Engineer: Which surface of the target does this nanobody cover? The target is a SecC motif-containing protein from Aeromonadaceae.

Target sequence: MQCHCDSKQPFPDCCQPFLEGRLEAPDPLTLMRSRYSAYCTGAGEYLVHTWHPDTLEKLDAATLRESGLSTEWLGLNIVFSRGTPADTEGEVEFKVRYREHDRVVLLHERSRFVRFEGRWVYHSGLHNPPKTGPNQPCPCHSGKKYKHCCNRR

Starting nanobody: QVQLVESGGGSVQAGGSLRLSCAASGSTSSLNVMAWFRQAPGKGREGVAVISYSTKYADAVKGRFTISQDNAKNTLYLQMNSLKPEDTAMYYCAAARSLGMIGGFLVDNLLAYWGQGTQVTVSS

Predicted starting complex, target first:
């Protein structure tokens, strides 16, 4: 089965080890991909485990499982990411589409990820972030223009 | 660390308008979900309008109420037009920081912060 996160790898070789607790995500990009797969498969405990406690608030594993499994997810598109295994903060901007009745809804977020007790966790995000212009520095901090980096192809 | 204070309630004749305000203070920069709920006497608390990835309204208020916010002033608004006696209720401002990829729109168990409410009374 191809992984939900659009990596083009089989699920057992991609997100499944993270969802099962056999591996910890080494960076924000991997964490975001595994969290998307967690929503698709109803892995609510994984979502709570990888969520900063200051921003989890009233969400719990049962609510996240029910919401994820009741949603017809149509895909994940990574706009950019930044953060290496050596960093303590990072970002992933992504677009997720899902079907609601007869229309497709866009979830567009630039999410902040941080180290919490040694692991990467989701902290918070900015909804519908402003677009990065093609000639602006790439937000992944590669040093390249956006059009020549994360906005290629 | 988030405080929400509603204002703008009052009494109005049916067909009239009111604009509710909700001032948010404290650690407000990461509030991604802002909403209005209402509770009529003897009834449960129900969602009225929410701003998150998109704006959603309860069927009973669509076309009459408009939710909006001014992020520079940390203020949420509810413009209520063509008011009806059945709109009589205590109106609450509510918010949450976390958004996740939750599709639920007008569900109060997602909201962590609540104001004290402002009364709206619509007489026939």
């Amino acid at each position: 089965m191809q992984c939900h996160c659009d990596s083009k790898q089989p699920f057992p070789d991609c997100c499944q080890p993270f969802l099962e607790g056999r591996l910890e995500a080494p960076d924000p990009l991997t964490l975001m991909r595994s969290r998307y797969s967690a929503y698709c498969t109803g892995a609510g405990e994984y979502l709570v485990h990888t969520w900063h406690p200051d921003t989890l608030e009233k969400l719990d594993a049962a609510t996240l499982r029910e919401s994820g499994l009741s949603t017809e997810w149509l895909g994940l598109n990574i706009v950019f990411s930044r953060g290496t295994p050596a960093d303590t903060e990072g970002e992933v901007e992504f677009k997720v589409r899902y079907r609601e009745h007869d229309r497709v809804v866009l979830l567009h977020e630039r999410s902040r990820f941080v180290r919490f007790e040694g692991r990467w966790v989701y902290h918070s995000g900015l909804h519908n972030p402003p677009k990065t212009g093609p000639n602006q520095p790439c937000p992944c901090h590669s040093g390249k223009k956006y059009k020549h980096c994360c906005n290629r192809r | 660390q988030v405080q929400l204070v509603e204002s703008g309630g009052g009494s109005v004749q049916a067909g009239g308008s009111l604009r509710l305000s909700c001032a948010a203070s404290g650690s407000t920069s990461s509030l991604n979900v802002m909403a209005w709920f209402r509770q009529a006497p003897g009834k449960g608390r129900e969602g009225v309008a929410v701003i998150s990835y998109s704006t959603k309204y309860a069927d009973a208020v669509k076309g009459r109420f408009t939710i909006s916010q001014d992020n520079a002033k940390n203020t949420l608004y509810l413009q209520m037009n063509s008011l009806k006696p059945e709109d009589t209720a205590m109106y609450y401002c509510a918010a949450a920081r976390s958004l996740g990829m939750i599709g639920g729109f007008l569900v109060d168990n997602l909201l962590a912060y609540w104001g004290q409410g402002t009364q709206v009374t619509v007489s026939s």

Analyst: It covers a patch where helices, strands and loops meet. The binder's Met101, in CDR3, lies among the target's Tyr36, Tyr39, Trp73, Val96 and Leu107. Other CDR3 residues meet the target loop carrying Glu57, while CDR1 and CDR2 face the strands around the target's His127. Numbering is sequential along each chain and follows no antibody scheme. All structures and outcomes here are computed predictions, untested by experiment.

Engineer: What does p.Arg97Lys in CDR3 do to the starting design?

Analyst: It is predicted to impair binding greatly. Arg97 rests against the target's Glu57, forming a salt bridge and a backbone hydrogen bond. Lysine keeps the charge but is shorter and lacks the broad guanidinium group. The design cannot be placed reliably on the target, so contacts offer no explanation. The starting design remains the current lead.

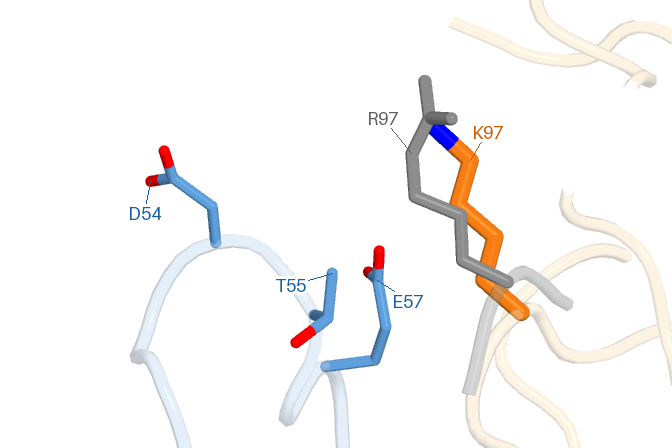
The p.Arg97Lys edit near the target's Asp54, Thr55 and Glu57, with the old side chain gray, the new one orange and target residues blue. Throughout, dashed lines are the polar contacts of just the one model drawn; the description keeps to bonds found in a majority of the models.

Engineer: And next door, p.Ser98Ala?

Analyst: Predicted binding is weaker, so serine stays. Ser98 only grazes the target's Trp51, Glu57 and Leu59, and alanine is similarly loose against Trp51, Leu59 and Tyr122. The hydroxyl may be useful here, though these faint contacts don't establish that.

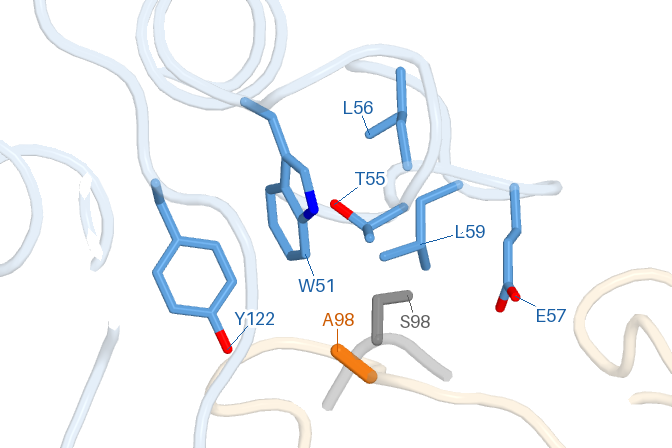
The p.Ser98Ala edit with the target's Trp51, Glu57, Leu59 and Tyr122.

Engineer: How about p.Tyr113His, at the end of CDR3?

Analyst: That design is expected to be a much weaker binder and is dropped. Tyr113 lies against the target's Glu57 and hydrogen-bonds to it. With histidine, no dependable binding arrangement emerges. Perhaps the smaller ring cannot reach the same partner.

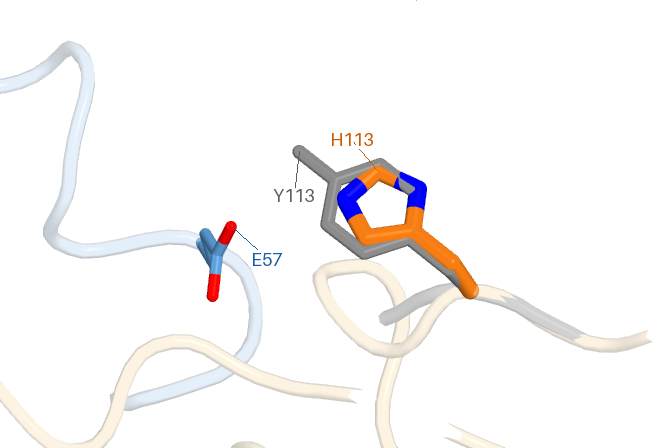
The p.Tyr113His edit, overlaid on the earlier design's pose, beside the target's Glu57.

Engineer: What happens with p.Ala96Lys, also in CDR3?

Analyst: It is inferior to the current lead by the score. Ala96 hardly meets the target's Glu57, whereas lysine forms a salt bridge with it and presses against Leu59. The binder's Tyr53, Met101 and Ile102 also gain packing. These contacts don't explain the decline, but they show that an added charge pair need not help. Alanine stays.

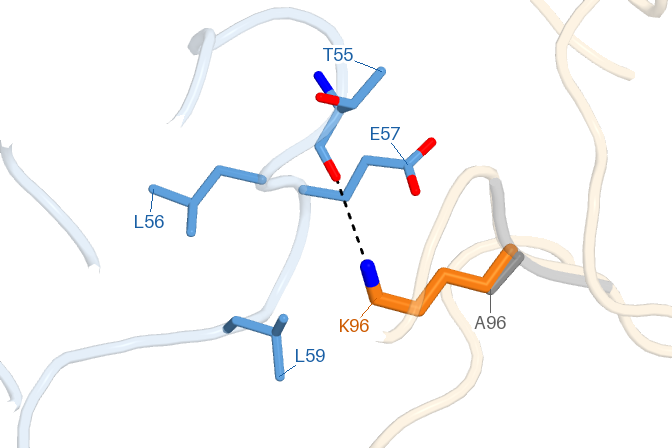
The p.Ala96Lys edit with the target's Thr55, Leu56, Glu57 and Leu59.

Engineer: Suppose CDR3 takes p.Arg97Lys, p.Asn109Gly and p.Leu111Tyr together.

Analyst: The combination is predicted to improve binding and becomes the current lead. Lys97 gives up arginine's salt bridge to the target's Glu57 but keeps the packing and backbone hydrogen bond. It also lies against Thr55 and hydrogen-bonds to the backbone of Asp54. Binder position 109 skims the target's Lys58 before and after, and Tyr111 loses the backbone hydrogen bond that leucine makes there. Since p.Arg97Lys alone fares badly, its effect appears to depend on its companions, and no single edit earns the credit.

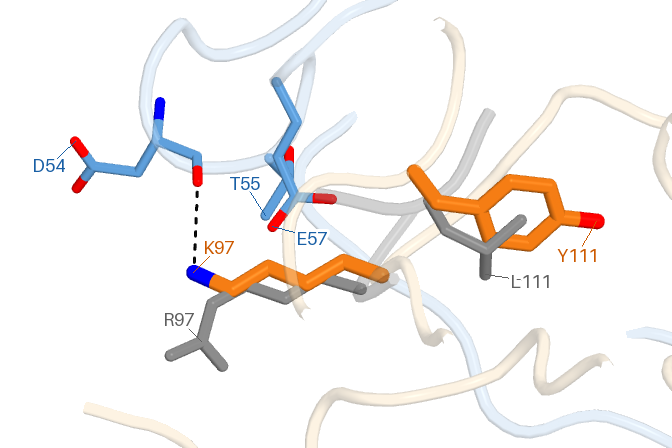
The p.Arg97Lys and p.Leu111Tyr edits with the target's Asp54, Thr55 and Glu57.

Engineer: On that lead, what about p.Gly100Arg, p.Phe105Leu and p.Tyr111Lys?

Analyst: Predicted binding is far weaker, and none is kept. In the current lead, these CDR3 residues touch the target lightly: Gly100 at Tyr39, Trp51 and Leu59, Phe105 at Thr63 and Ser67, and Tyr111 at Lys58. The edited design has no trustworthy placement. Arginine might crowd the aromatic residues, or lysine might repel Lys58, but the effects cannot be separated.

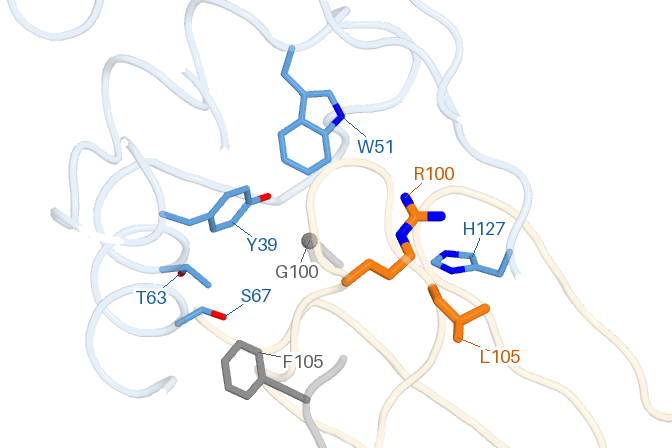
The p.Gly100Arg and p.Phe105Leu edits with the target's Tyr39, Trp51, Thr63 and Ser67.

Engineer: How does p.Gly104His fare?

Analyst: It is predicted to impair binding, so glycine stays. Gly104 has no lasting target contact, and histidine merely brushes the target's Thr71. Elsewhere in CDR3, Lys97 loses its hold on the target's Asp54 and Thr55, suggesting that a side chain here disturbs the wider loop.

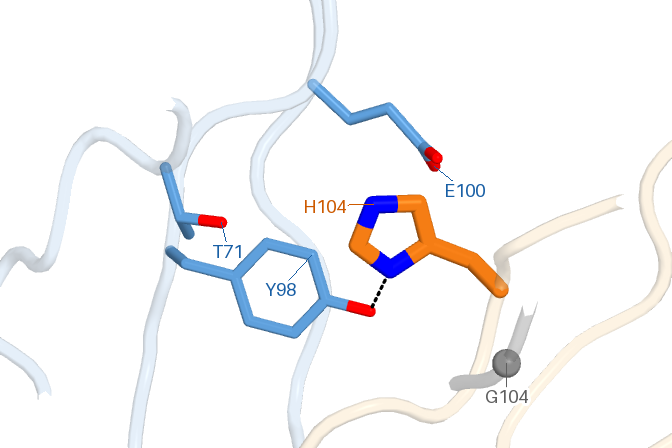
The p.Gly104His edit with the target's Thr71, Tyr98 and Glu100.

Engineer: And p.Ala96Pro?

Analyst: That design is far inferior by the score and is set aside. Alanine has only a glancing contact with the target's Glu57, and with proline the complex is uncertain. Proline restricts the backbone and removes its amide hydrogen. Given lysine's result too, this position may need a small residue with an ordinary backbone.

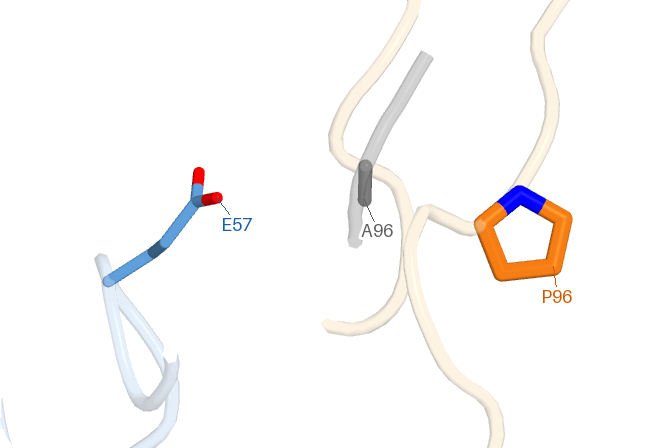
The p.Ala96Pro edit near the target's Glu57.

Engineer: In CDR2, what does p.Tyr53His do?

Analyst: Predicted binding is stronger, and this becomes the current lead. Histidine preserves tyrosine's packing against the target's Leu107 and His127, adding a hydrogen bond to Tyr98 and a backbone hydrogen bond to His127. A compact ring with polar nitrogens seems to suit these strands, which offer both nonpolar surface and hydrogen-bond partners.

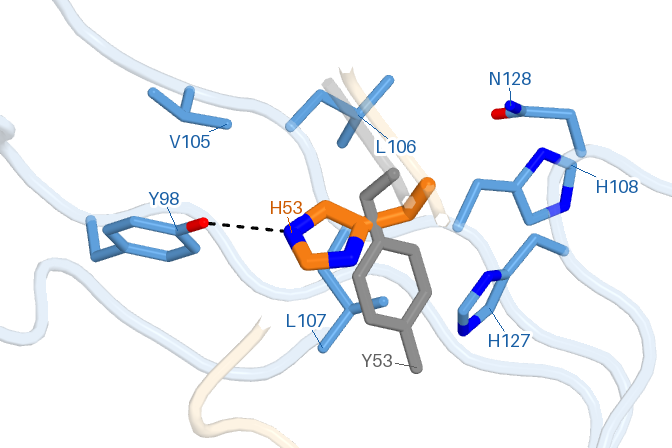
The p.Tyr53His edit with the target's Tyr98, Leu107 and His127.

Engineer: What about p.Asn32Ile in CDR1?

Analyst: It is predicted to impair binding severely, so asparagine stays. Asn32 hydrogen-bonds to the target's His127 and the backbone of Gly125, and also leans on His127. Isoleucine retains only that packing. The binder's Lys97 also loses its bond to the target's Asp54, and Phe105 its contact with the target's Ser67, so the disturbance appears to spread beyond CDR1.

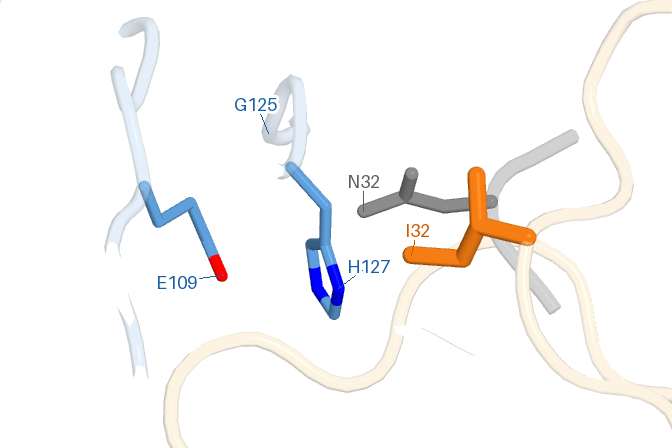
The p.Asn32Ile edit with the target's Glu109, Gly125 and His127.

Engineer: How do p.Asn32Tyr, p.Ser52Thr and p.Lys97Arg do together?

Analyst: The design is expected to be a far weaker binder, and the current lead stands. The edits span all three CDRs, replacing Asn32, bonded to the target's Gly125 and His127; Ser52, which grazes His127; and Lys97, which holds Asp54, Thr55 and Glu57. No reliable complex results, so the loss cannot be assigned to one edit.

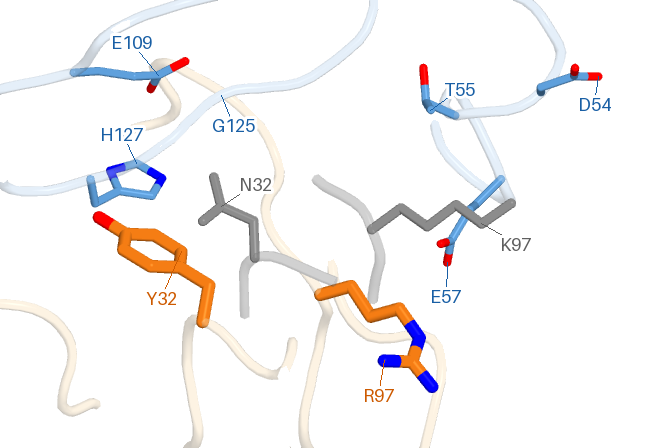
The p.Lys97Arg and p.Asn32Tyr edits with the target's Asp54, Glu57, Gly125 and His127.

Engineer: What comes of p.Tyr111Trp in CDR3?

Analyst: Predicted binding is much weaker, and tyrosine stays. Tyr111 scarcely reaches the target's Lys58, yet tryptophan leaves the binder without a convincing placement. So faint a contact doesn't explain this; the larger ring might alter how CDR3 folds.

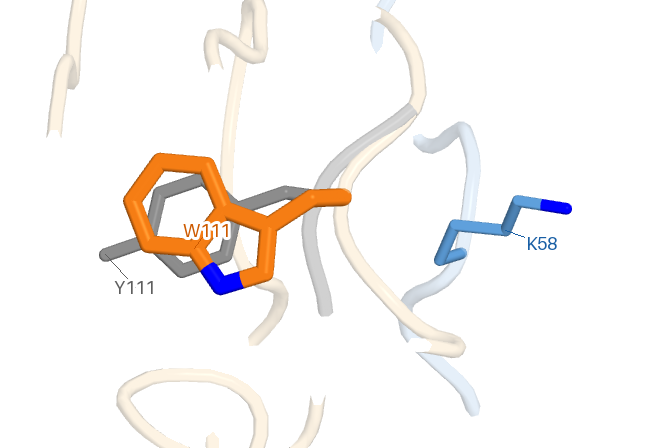
The p.Tyr111Trp edit, overlaid on the earlier design's pose, near the target's Lys58.

Engineer: And p.Lys56Tyr in CDR2?

Analyst: It is greatly inferior by the score and is dropped. Lys56 forms a salt bridge with the target's Glu100. Tyrosine instead rests against Glu100 and hydrogen-bonds to Tyr98, and the binder shifts. Its Gly103 and Leu110 gain contacts, while Asn32, His53 and Lys97 lose some. The charge pair may help hold the binder in position.

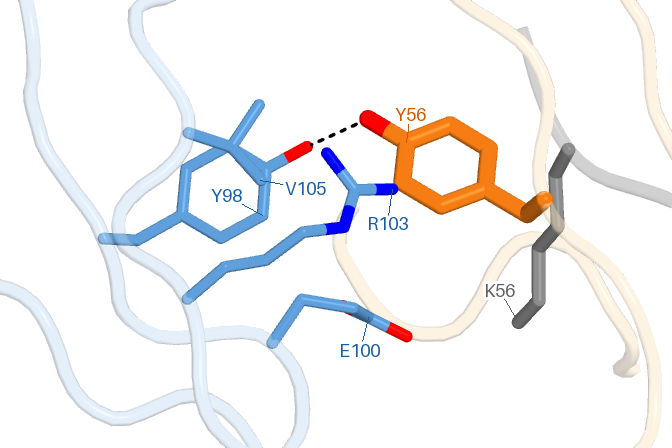
The p.Lys56Tyr edit with the target's Tyr98, Glu100 and Arg103.

Engineer: What does p.Ser98Thr change?

Analyst: Predicted binding is about the same, so serine is retained. In the current lead, the binder's Ser98 hydrogen-bonds to the target's Tyr122. Threonine keeps that bond and adds packing against Trp51, Thr55 and Tyr122, with no evident benefit. Alongside the earlier alanine result, this suggests that the hydroxyl matters more than added bulk.

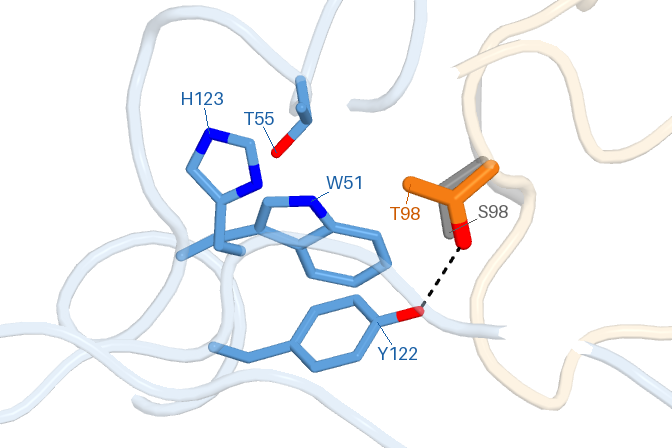
The p.Ser98Thr edit with the target's Trp51, Thr55 and Tyr122.

Engineer: How does p.Asn32Leu compare with the current lead?

Analyst: It is roughly level by the score and is not carried forward. Leucine trades asparagine's hydrogen bonds for packing along the target's Gly125, Leu126 and His127, so those bonds appear replaceable. Shape may explain the contrast with isoleucine: leucine and asparagine both branch at the gamma carbon, while isoleucine branches closer to the backbone.

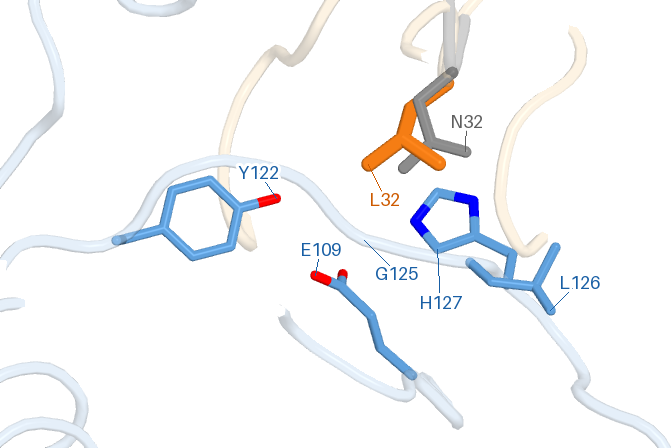
The p.Asn32Leu edit with the target's Gly125, Leu126 and His127.

Engineer: What about p.Tyr111Gly?

Analyst: It is predicted to impair binding sharply, so tyrosine remains. Its light touch on the target's Lys58 gives way to a complex too uncertain to interpret. With both glycine and tryptophan faring badly, side-chain size here may matter for the shape of CDR3.

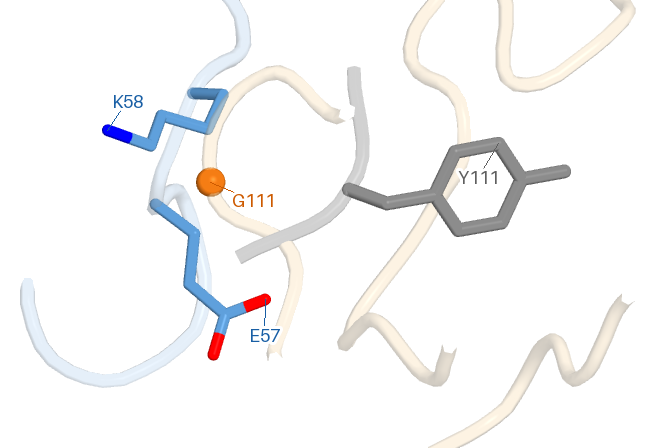
The p.Tyr111Gly edit, overlaid on the earlier design's pose, with the target's Glu57 and Lys58.

Engineer: And p.Ile102Gly, in the middle of CDR3?

Analyst: This design is expected to be a stronger binder and becomes the current lead. Isoleucine lies against the target's helical Leu64 and Ser67, whereas glycine makes a backbone hydrogen bond to the target's Tyr98. New packing joins the binder's His53 to that tyrosine, Ser98 to the target's Trp51, and Leu110 to its Leu59. In exchange, His53 loses its backbone bond to His127, Ser98 its bond to Tyr122, and the binder's Leu99 its packing on Leu59. Glycine's flexibility may let the loop settle differently.

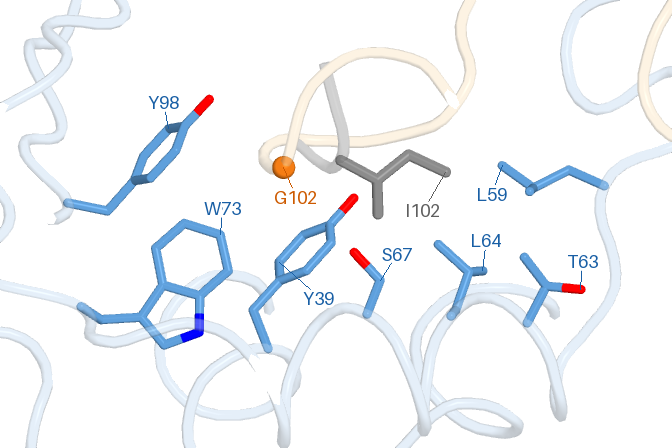
The p.Ile102Gly edit with the target's Leu59, Leu64, Ser67 and Tyr98.

Engineer: Which design is best overall?

Analyst: The one carrying p.Tyr53His, p.Arg97Lys, p.Ile102Gly, p.Asn109Gly and p.Leu111Tyr. Its predicted binding is far stronger than the starting design's, and its interface is modelled with confidence.

Final nanobody: QVQLVESGGGSVQAGGSLRLSCAASGSTSSLNVMAWFRQAPGKGREGVAVISHSTKYADAVKGRFTISQDNAKNTLYLQMNSLKPEDTAMYYCAAAKSLGMGGGFLVDGLYAYWGQGTQVTVSS

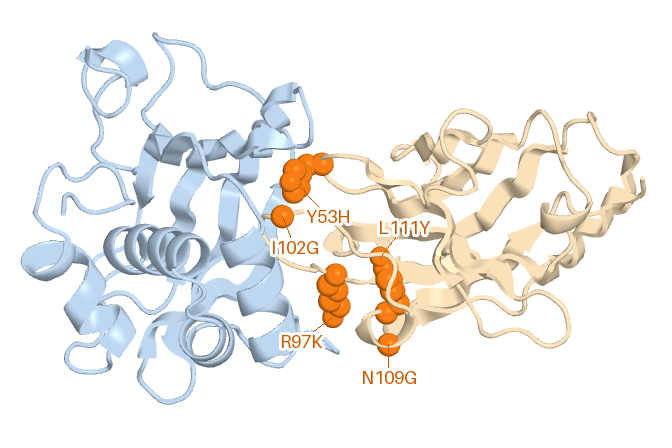
The whole final complex, with the target pale blue, the binder pale orange and side chains that differ from the start as orange spheres.

Engineer: What does this target want from a binder?

Analyst: The predictions favor a CDR3 that covers both the hydrophobic patch and the acidic loop. Met101, never edited, sits among the target's Met32, Tyr39, Trp73, Phe94, Val96 and Leu107. The binder's Phe105 and Leu110 cover the target's Leu59, Thr63 and Ser67, while its Lys97, Ala112 and Tyr113 gather around Glu57. Lys97 is favored in the company of Gly109 and Tyr111. Elsewhere in CDR3, the preference is for small residues: alanine at 96, serine or threonine at 98, and glycine at 102 and 104.

Facing the target's strands, the predictions favor histidine at binder position 53, a positive lysine at 56 opposite Glu100, and asparagine or leucine at 32. They disfavor isoleucine at 32, tyrosine at 56, lysine or proline at 96, alanine at 98, histidine at 104 or 113, and either tryptophan or glycine at 111, however little that position touches the target.